Side chain changes in a nanobody against a DNA repair methyltransferase

The target was methylated-DNA--[protein]-cysteine S-methyltransferase from a Patescibacteria bacterium: MNRFQYRVLKLTSEIPKGSITTYKILAEKLGTKAYKAVGSALKNNPTPIIIPCHRVVKSNGELGGFSSKVYRKEDLLREEGIEIKNNKIINFKERVYRF

The starting nanobody was: EVQLQASGGGLVQAGGSLRLSCAASGRTSSIRLVAWFRQAPGKEREFVTAIVWELGVTSYTDSVKGRFTISRDNAKNTVYLEMNSLKPEDTAVYYCATVLKRKVYNSLSPNQYQYWGQGTQVTVSS

This is the structural model for those sequences.
Amino acid sequence: MNRFQYRVLKLTSEIPKGSITTYKILAEKLGTKAYKAVGSALKNNPTPIIIPCHRVVKSNGELGGFSSKVYRKEDLLREEGIEIKNNKIINFKERVYRF
Amino acid sequence: EVQLQASGGGLVQAGGSLRLSCAASGRTSSIRLVAWFRQAPGKEREFVTAIVWELGVTSYTDSVKGRFTISRDNAKNTVYLEMNSLKPEDTAVYYCATVLKRKVYNSLSPNQYQYWGQGTQVTVSS
Repeated sequence: MNRFQYRVLKLTSEIPKGSITTYKILAEKLGTKAYKAVGSALKNNPTPIIIPCHRVVKSNGELGGFSSKVYRKEDLLREEGIEIKNNKIINFKERVYRF
Repeated sequence: EVQLQASGGGLVQAGGSLRLSCAASGRTSSIRLVAWFRQAPGKEREFVTAIVWELGVTSYTDSVKGRFTISRDNAKNTVYLEMNSLKPEDTAVYYCATVLKRKVYNSLSPNQYQYWGQGTQVTVSS
């Protein structure tokens, strides 16, 4: 994988079970405003779940995309104790992990 | 194609330690993910731990967290499983498995792994 994707996935691996972060927070931690590039790096994650790209959501609390053909993003998050209603994280601010 | 050789199993008393090795040969430059699974008598293979090769990111099943450590030696193309504070319920045949350069949708599922080592028996007596 390229250096940028490596950095994105490495940070993503730090997000604890039961927490989420945002594309914006990831980009800011990397010192960039390239939000689309962060999203693409997560979409191309070769080992989802172990590298928990499902824990990265939009800044407005909406789930965003997920690249699995086997699992739904909301199902994985609900298994971790995260409540979701109408495609949005419930108690979003309390769930946000900052690096 | 990759060949895996698991070794290091044995008999230990509860509270003891063992170190398993999984040596890889063949197209080892293509390794994406190496995992340890275990199978107790009458049970299905269950996920224990994995390491994502490029990133060094590790994952553990809850029952072994804090007791087991997975690591790699890139020069030897070998993965190690350090097992400490062993319990009788850790008794199983331990298998290493790998995936080469493809997307893995569920790393916890044995059916996602392309290559498997022979098992090594770990027996923990009370």

Residues are numbered sequentially along each chain, without an antibody numbering scheme. The nanobody's CDR2 loop met the target's Met1 and its helical residues Tyr6, Leu9, Lys10 and Ser13. All three CDRs touched a target loop running from Pro46 to Ile51, and CDR3 also reached another, from Ser67 to Tyr71. Every structure here was modeled, so each binding effect is a prediction rather than a measurement.

For the mutant with Arg32 to Gln and Tyr105 to Asp, the predicted strength of binding grew. In CDR3, Tyr105 had rested against the target's Ser68, Lys69 and Val70. Aspartate kept Val70 and hydrogen bonded to the Lys69 backbone, suggesting that this loop suits a small polar partner. Gln32, in CDR1, still touched the target's Pro46 but left Thr47. Either replacement could have helped, and both were carried forward.

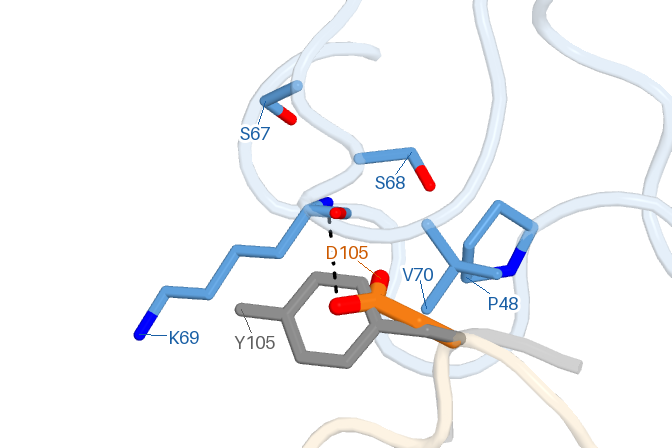
Tyr105 to Asp beside the target's Ser68, Lys69 and Val70, with the old side chain gray, the new one orange and target residues blue. Only one of the repeated predictions is pictured each time, with dashes for its possible hydrogen bonds; a bond that most other predictions lack is treated as absent in the text.

A mutant with Ala50 to Ser and Lys103 to Pro was built from the best design so far, and was predicted to be much the weaker binder. Lys103, in CDR3, had lain against the target's Pro46 and Pro48 and hydrogen bonded to Ser67. Proline, short and unable to donate a hydrogen bond, only grazed Pro46, which probably explains the loss. The binder's position 50 hardly met the target either way.

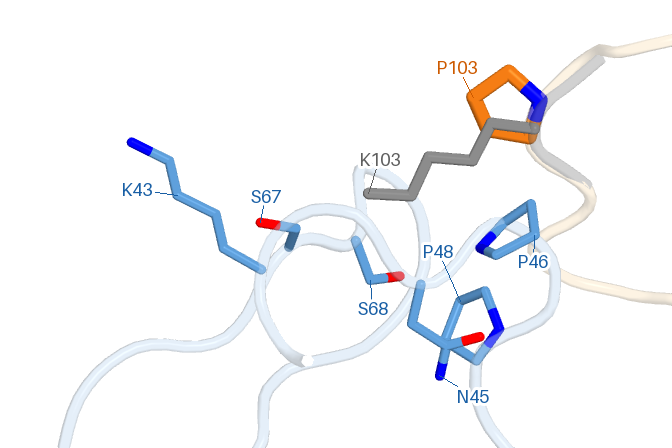
Lys103 to Pro near the target's Pro46, Pro48 and Ser67.

Following Gln32 to Leu, Val57 to Thr, Val99 to Thr and Asn111 to Ser, the nanobody was expected to bind about as strongly as before. Leu32 reached the target's Thr47, and in CDR2 the Thr57 hydroxyl turned a simple touch on the target's Ser13 into a hydrogen bond. Positions 99 and 111 made no lasting contact. Packing lost by the binder's Leu33 and Leu55 may have offset the gains, and nothing was kept.

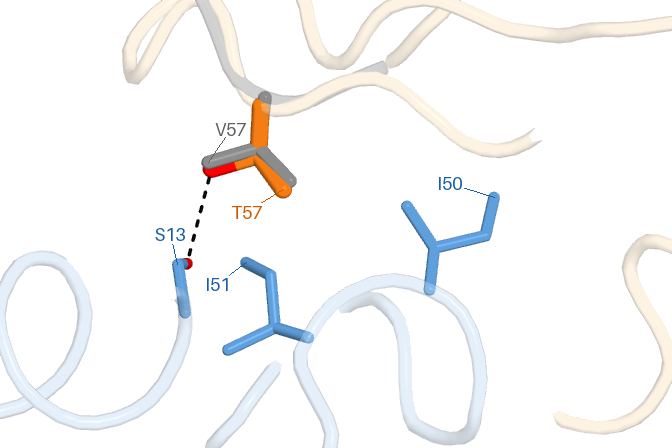
Val57 to Thr beside the target's Ser13, Ile50 and Ile51.

With Val52 to Thr, Glu54 to Asn, Lys103 to Arg and Asp105 to Ala, the modeled interaction lost strength against the best design so far. Thr52 shifted from the target's Ile51 to Ile50. Asn54 gave up glutamate's hydrogen bond to the Met1 backbone, and Ala105 could not replace the one to Lys69. Arg103 preserved most of lysine's contacts but missed the Ser67 side chain. The cost may have been shared among these lost polar links.

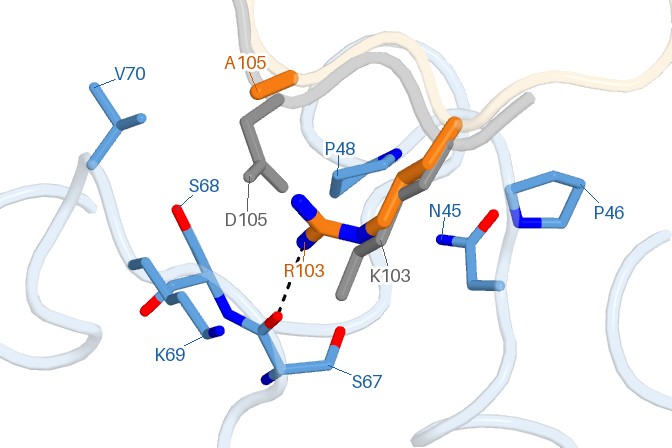
Lys103 to Arg and Asp105 to Ala near the target's Pro46, Ser67 and Lys69.

Next came Arg102 to Lys and Gln112 to Ser, both in CDR3. Predicted binding was essentially unaffected. Either positive side chain at 102 only brushed the target's Pro46, and position 112 had no steady partner, so there was probably little to gain or lose. Neither was retained.

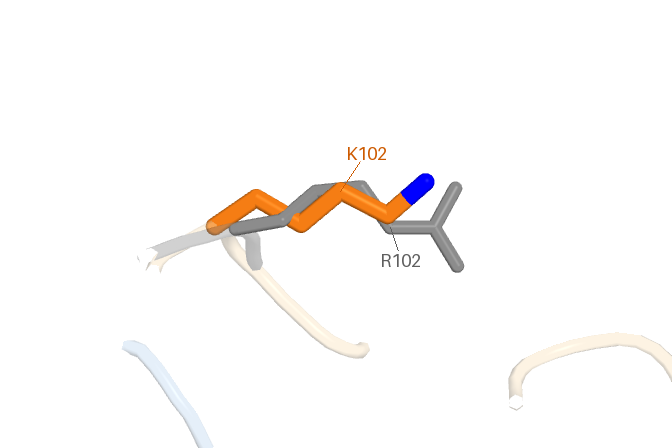
Arg102 to Lys, with no target residue close enough to draw.

For the mutant combining Leu55 to Lys, Ser59 to Lys, Arg102 to Asn and Asp105 to Asn, predicted binding strength shrank sharply. No reliable bound arrangement emerged, so the new contacts are unknown. Leu55 had nestled among the target's Met1, Tyr6, Leu9, Lys10 and Ile51, and Ser59 against Ile50. Placing positive charges on these largely greasy surfaces is a plausible cause, though the other replacements may have contributed.

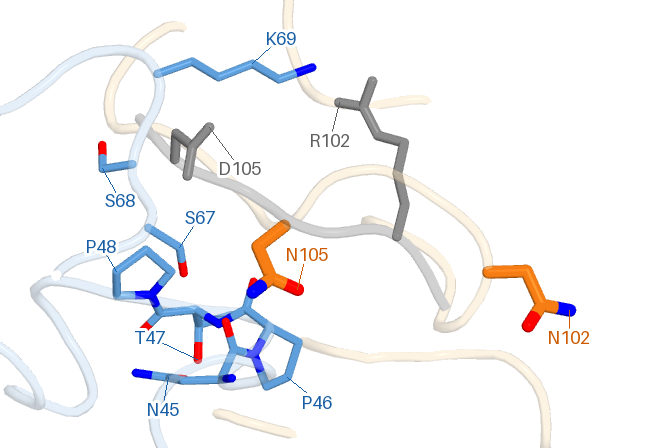
Asp105 to Asn and Arg102 to Asn, laid onto the earlier design's pose near the target's Pro46, Ser68 and Lys69.

Leu33 to Phe, Leu55 to Tyr, Val104 to Ile and Ser107 to Thr together gave a far weaker predicted binder. Tyr55 lost leucine's packing on the target's Leu9 and Lys10 and its backbone hydrogen bond to Lys10, while neighboring Glu54 let go of Met1. The ring may have been too bulky for this patch. Ile104 kept the backbone bond to the target's Pro46, and Phe33 and Thr107 added contacts along that loop without rescuing the mutant.

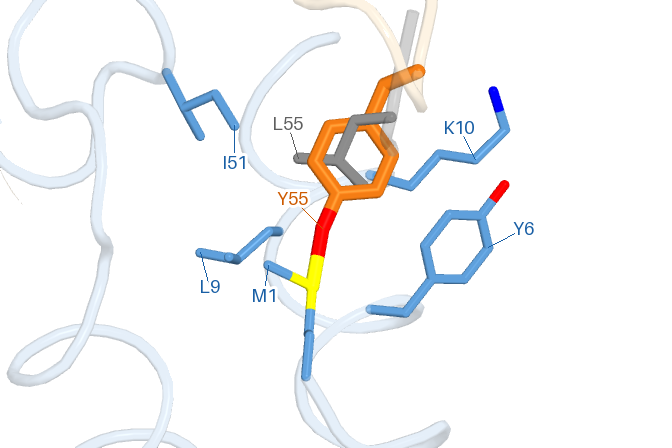
Leu55 to Tyr among the target's Met1, Tyr6, Leu9, Lys10 and Ile51.

After Val52 to Ile, Ser59 to Phe, Val104 to Ile and Asn106 to Phe, the nanobody was expected to bind more weakly. Phe106 still touched the target's Tyr71 but could not form asparagine's hydrogen bond to it. Ile52 traded Ile51 for Thr47 and Ile50, while Phe59 and Ile104 found no new partners. Extra hydrophobic bulk apparently did not repay the lost interactions.

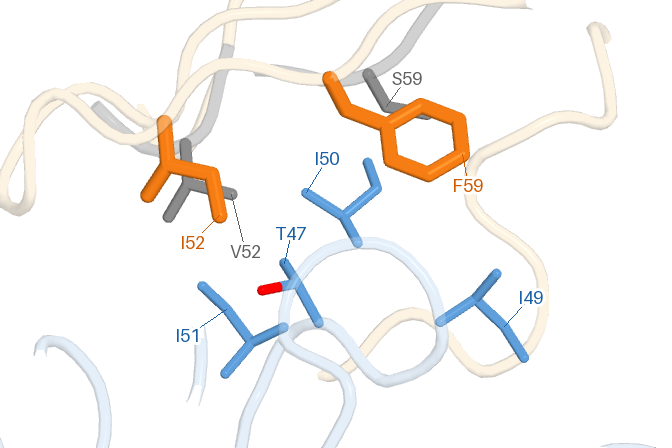
Val52 to Ile and Ser59 to Phe near the target's Thr47, Ile50 and Ile51.

The modeled interaction of the mutant with Val57 to Thr and Arg102 to Lys roughly kept the strength of the best design so far. Thr57 again hydrogen bonded to the target's Ser13, and Lys102 stayed at the fringe. That bond did not seem sufficient for a gain, and the pair was set aside.

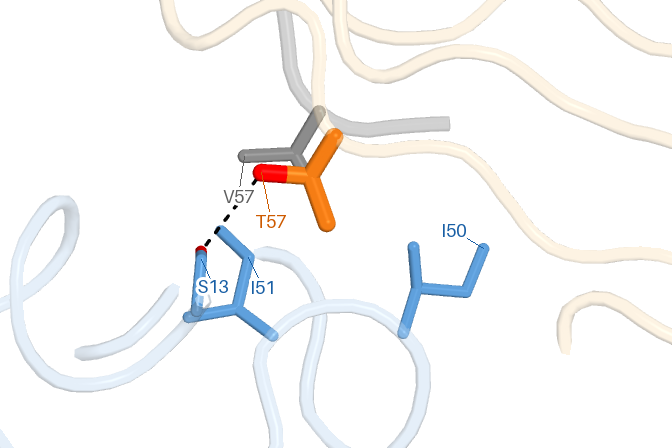
Val57 to Thr with the target's Ser13, Ile50 and Ile51.

Val57 to Thr was then paired with Leu108 to Gln. Predicted binding was enhanced, and this became the best design so far. Thr57 bonded to the target's Ser13, and the binder's Asp105 gained a hydrogen bond to Ser68. Since earlier Thr57 mutants had been neutral, Gln108 may have mattered. It had no steady target contact, however, so any effect was presumably indirect, perhaps through the shape of CDR3.

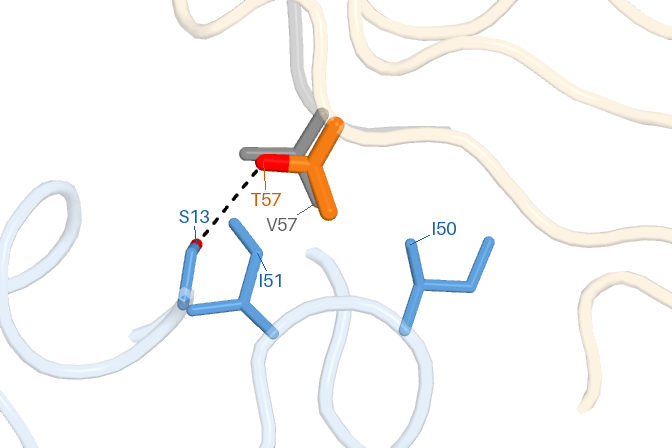
Val57 to Thr next to the target's Ser13, Ile50 and Ile51.

For the mutant with Leu33 to Pro and Ser107 to Glu, predicted binding strength fell steeply. Pro33 touched the target's Thr47, and Glu107 lay on Ile50 as serine had. Elsewhere, the binder's Glu54 and Leu55 lost their hydrogen bonds to Met1 and Lys10. Proline may have distorted CDR1, or a charge may have sat poorly against hydrophobic Ile50.

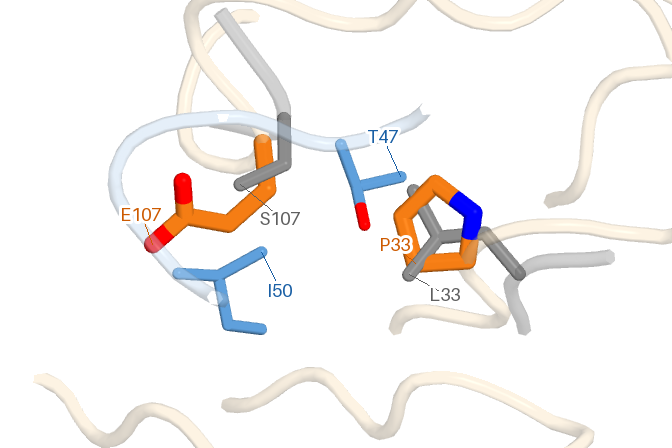
Leu33 to Pro and Ser107 to Glu near the target's Thr47 and Ile50.

Leu33 to Ile and Asp105 to Arg, made on the best design so far, produced a weaker predicted binder. Ile33 settled on the target's Thr47. Arg105 retained Val70 but lost aspartate's hydrogen bonds to Ser68 and the Lys69 backbone. A long, positive hydrogen bond donor seems a poor substitute for a short acceptor here.

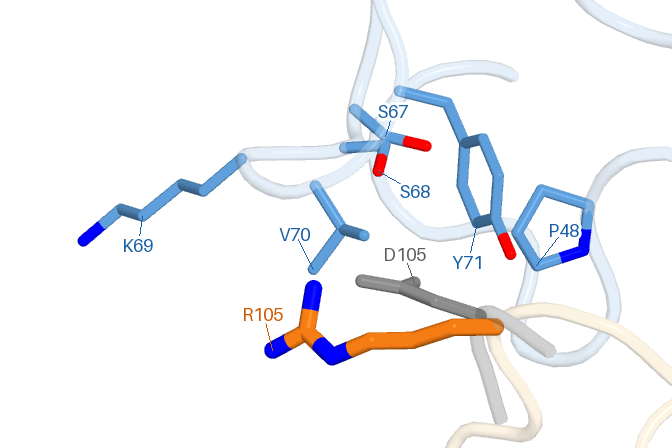
Asp105 to Arg beside the target's Ser68, Lys69 and Val70.

Following Glu54 to Tyr and Ser107 to Arg, the nanobody was expected to bind less strongly. Tyr54 exchanged the bond to the target's Met1 backbone for one to Thr47 and added packing on Pro46 and Ile51, while Arg107 stayed on Ile50. But the binder's Leu55 and Thr57 lost their hydrogen bonds to the helix, suggesting that the new contacts came at the expense of CDR2's seating.

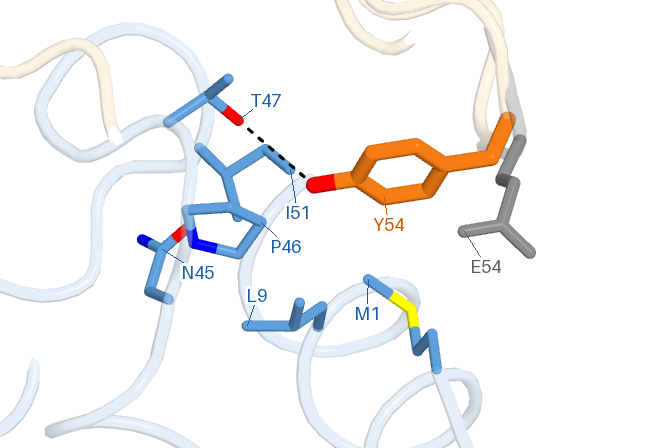
Glu54 to Tyr near the target's Met1, Pro46, Thr47 and Ile51.

With Thr57 to Ser, Thr58 to Val, Val104 to Pro and Asp105 to Asn, the computed interaction lost much of its strength. The complex could not be modeled with confidence, leaving the cause uncertain. Val104 had bonded backbone to backbone with the target's Pro46, and proline lacks the amide hydrogen such a bond needs. The replacements at 57 and 105 also altered hydrogen bonding side chains, whereas Thr58 had been marginal.

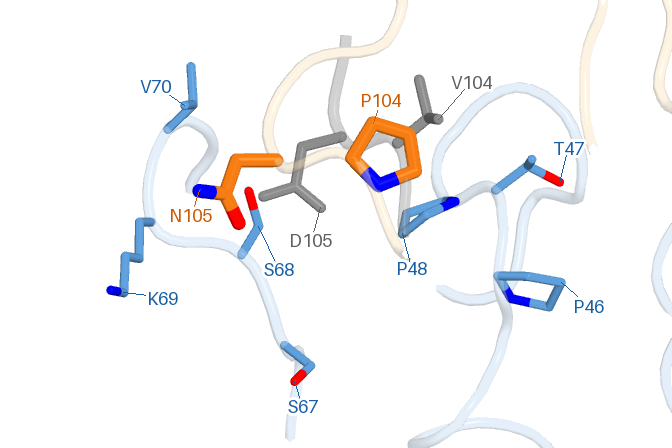
Asp105 to Asn and Val104 to Pro near the target's Pro46, Ser68 and Lys69.

Another mutant combined Val99 to Thr, Arg102 to Lys, Gln112 to Ser and Gln114 to Glu, all in CDR3. Predicted binding was strengthened, and all were carried forward. None did more than graze the target, so their own contacts do not explain the gain. The binder's Asp105 lost its Lys69 bond but now packed against Pro48 and Tyr71, and Glu54 reached Tyr6. Only Glu114 was previously untried, but it was never tested alone.

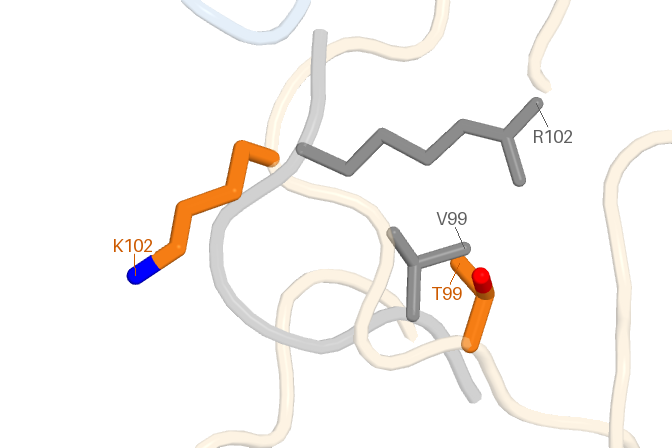
Arg102 to Lys and Val99 to Thr, with no target residue near enough to show.

For the mutant with Gln32 to Tyr and Leu55 to Tyr, predicted binding strength dropped greatly, and no trustworthy placement on the target was found. Gln32 had rested on the target's Pro46 and Thr47, and Leu55 against the helix. Crowding by tyrosine would fit the earlier Tyr55 result, although Tyr32 could share the blame.

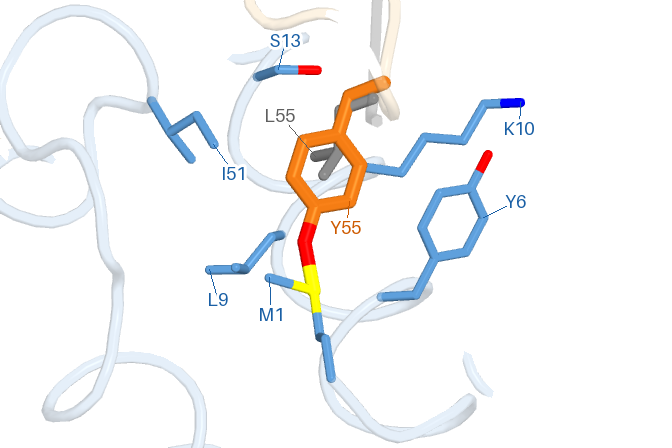
Leu55 to Tyr beside the target's Met1, Tyr6, Leu9, Lys10 and Ile51.

The best design overall carried Gln32, Thr57, Thr99, Lys102, Asp105, Gln108, Ser112 and Glu114. It had a confidently modeled interface and was predicted to bind far better than the start.

Its sequence was: EVQLQASGGGLVQAGGSLRLSCAASGRTSSIQLVAWFRQAPGKEREFVTAIVWELGTTSYTDSVKGRFTISRDNAKNTVYLEMNSLKPEDTAVYYCATTLKKKVDNSQSPNSYEYWGQGTQVTVSS

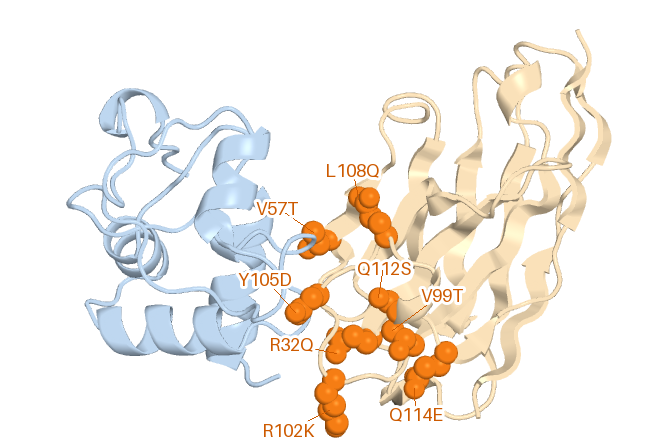
The final complex, with the target pale blue, the nanobody pale orange and side chains that differ from the start as orange spheres.

Against this target, the predictions favor a CDR2 with leucine at 55 filling the patch around the target's Tyr6, Leu9 and Ile51, glutamate at 54 beside Met1, and threonine at 57 facing Ser13. In CDR3 they favor lysine at 103 reaching across the target's prolines to Ser67, a backbone at 104 free to bond with Pro46, aspartate at 105 beside Ser68, and asparagine at 106 bonding to Tyr71. Around the target's Thr47 and Ile50, modest uncharged side chains at binder positions 33, 52, 59 and 107 were preferred.

The predictions discourage proline at 33, 103 or 104, tyrosine or lysine at 55, charges against the target's Ile50, and giving up the polar contacts at 54, 105 and 106. Because replacements always came in groups, these preferences are inferences, and some gains came with CDR3 changes that scarcely touched the target.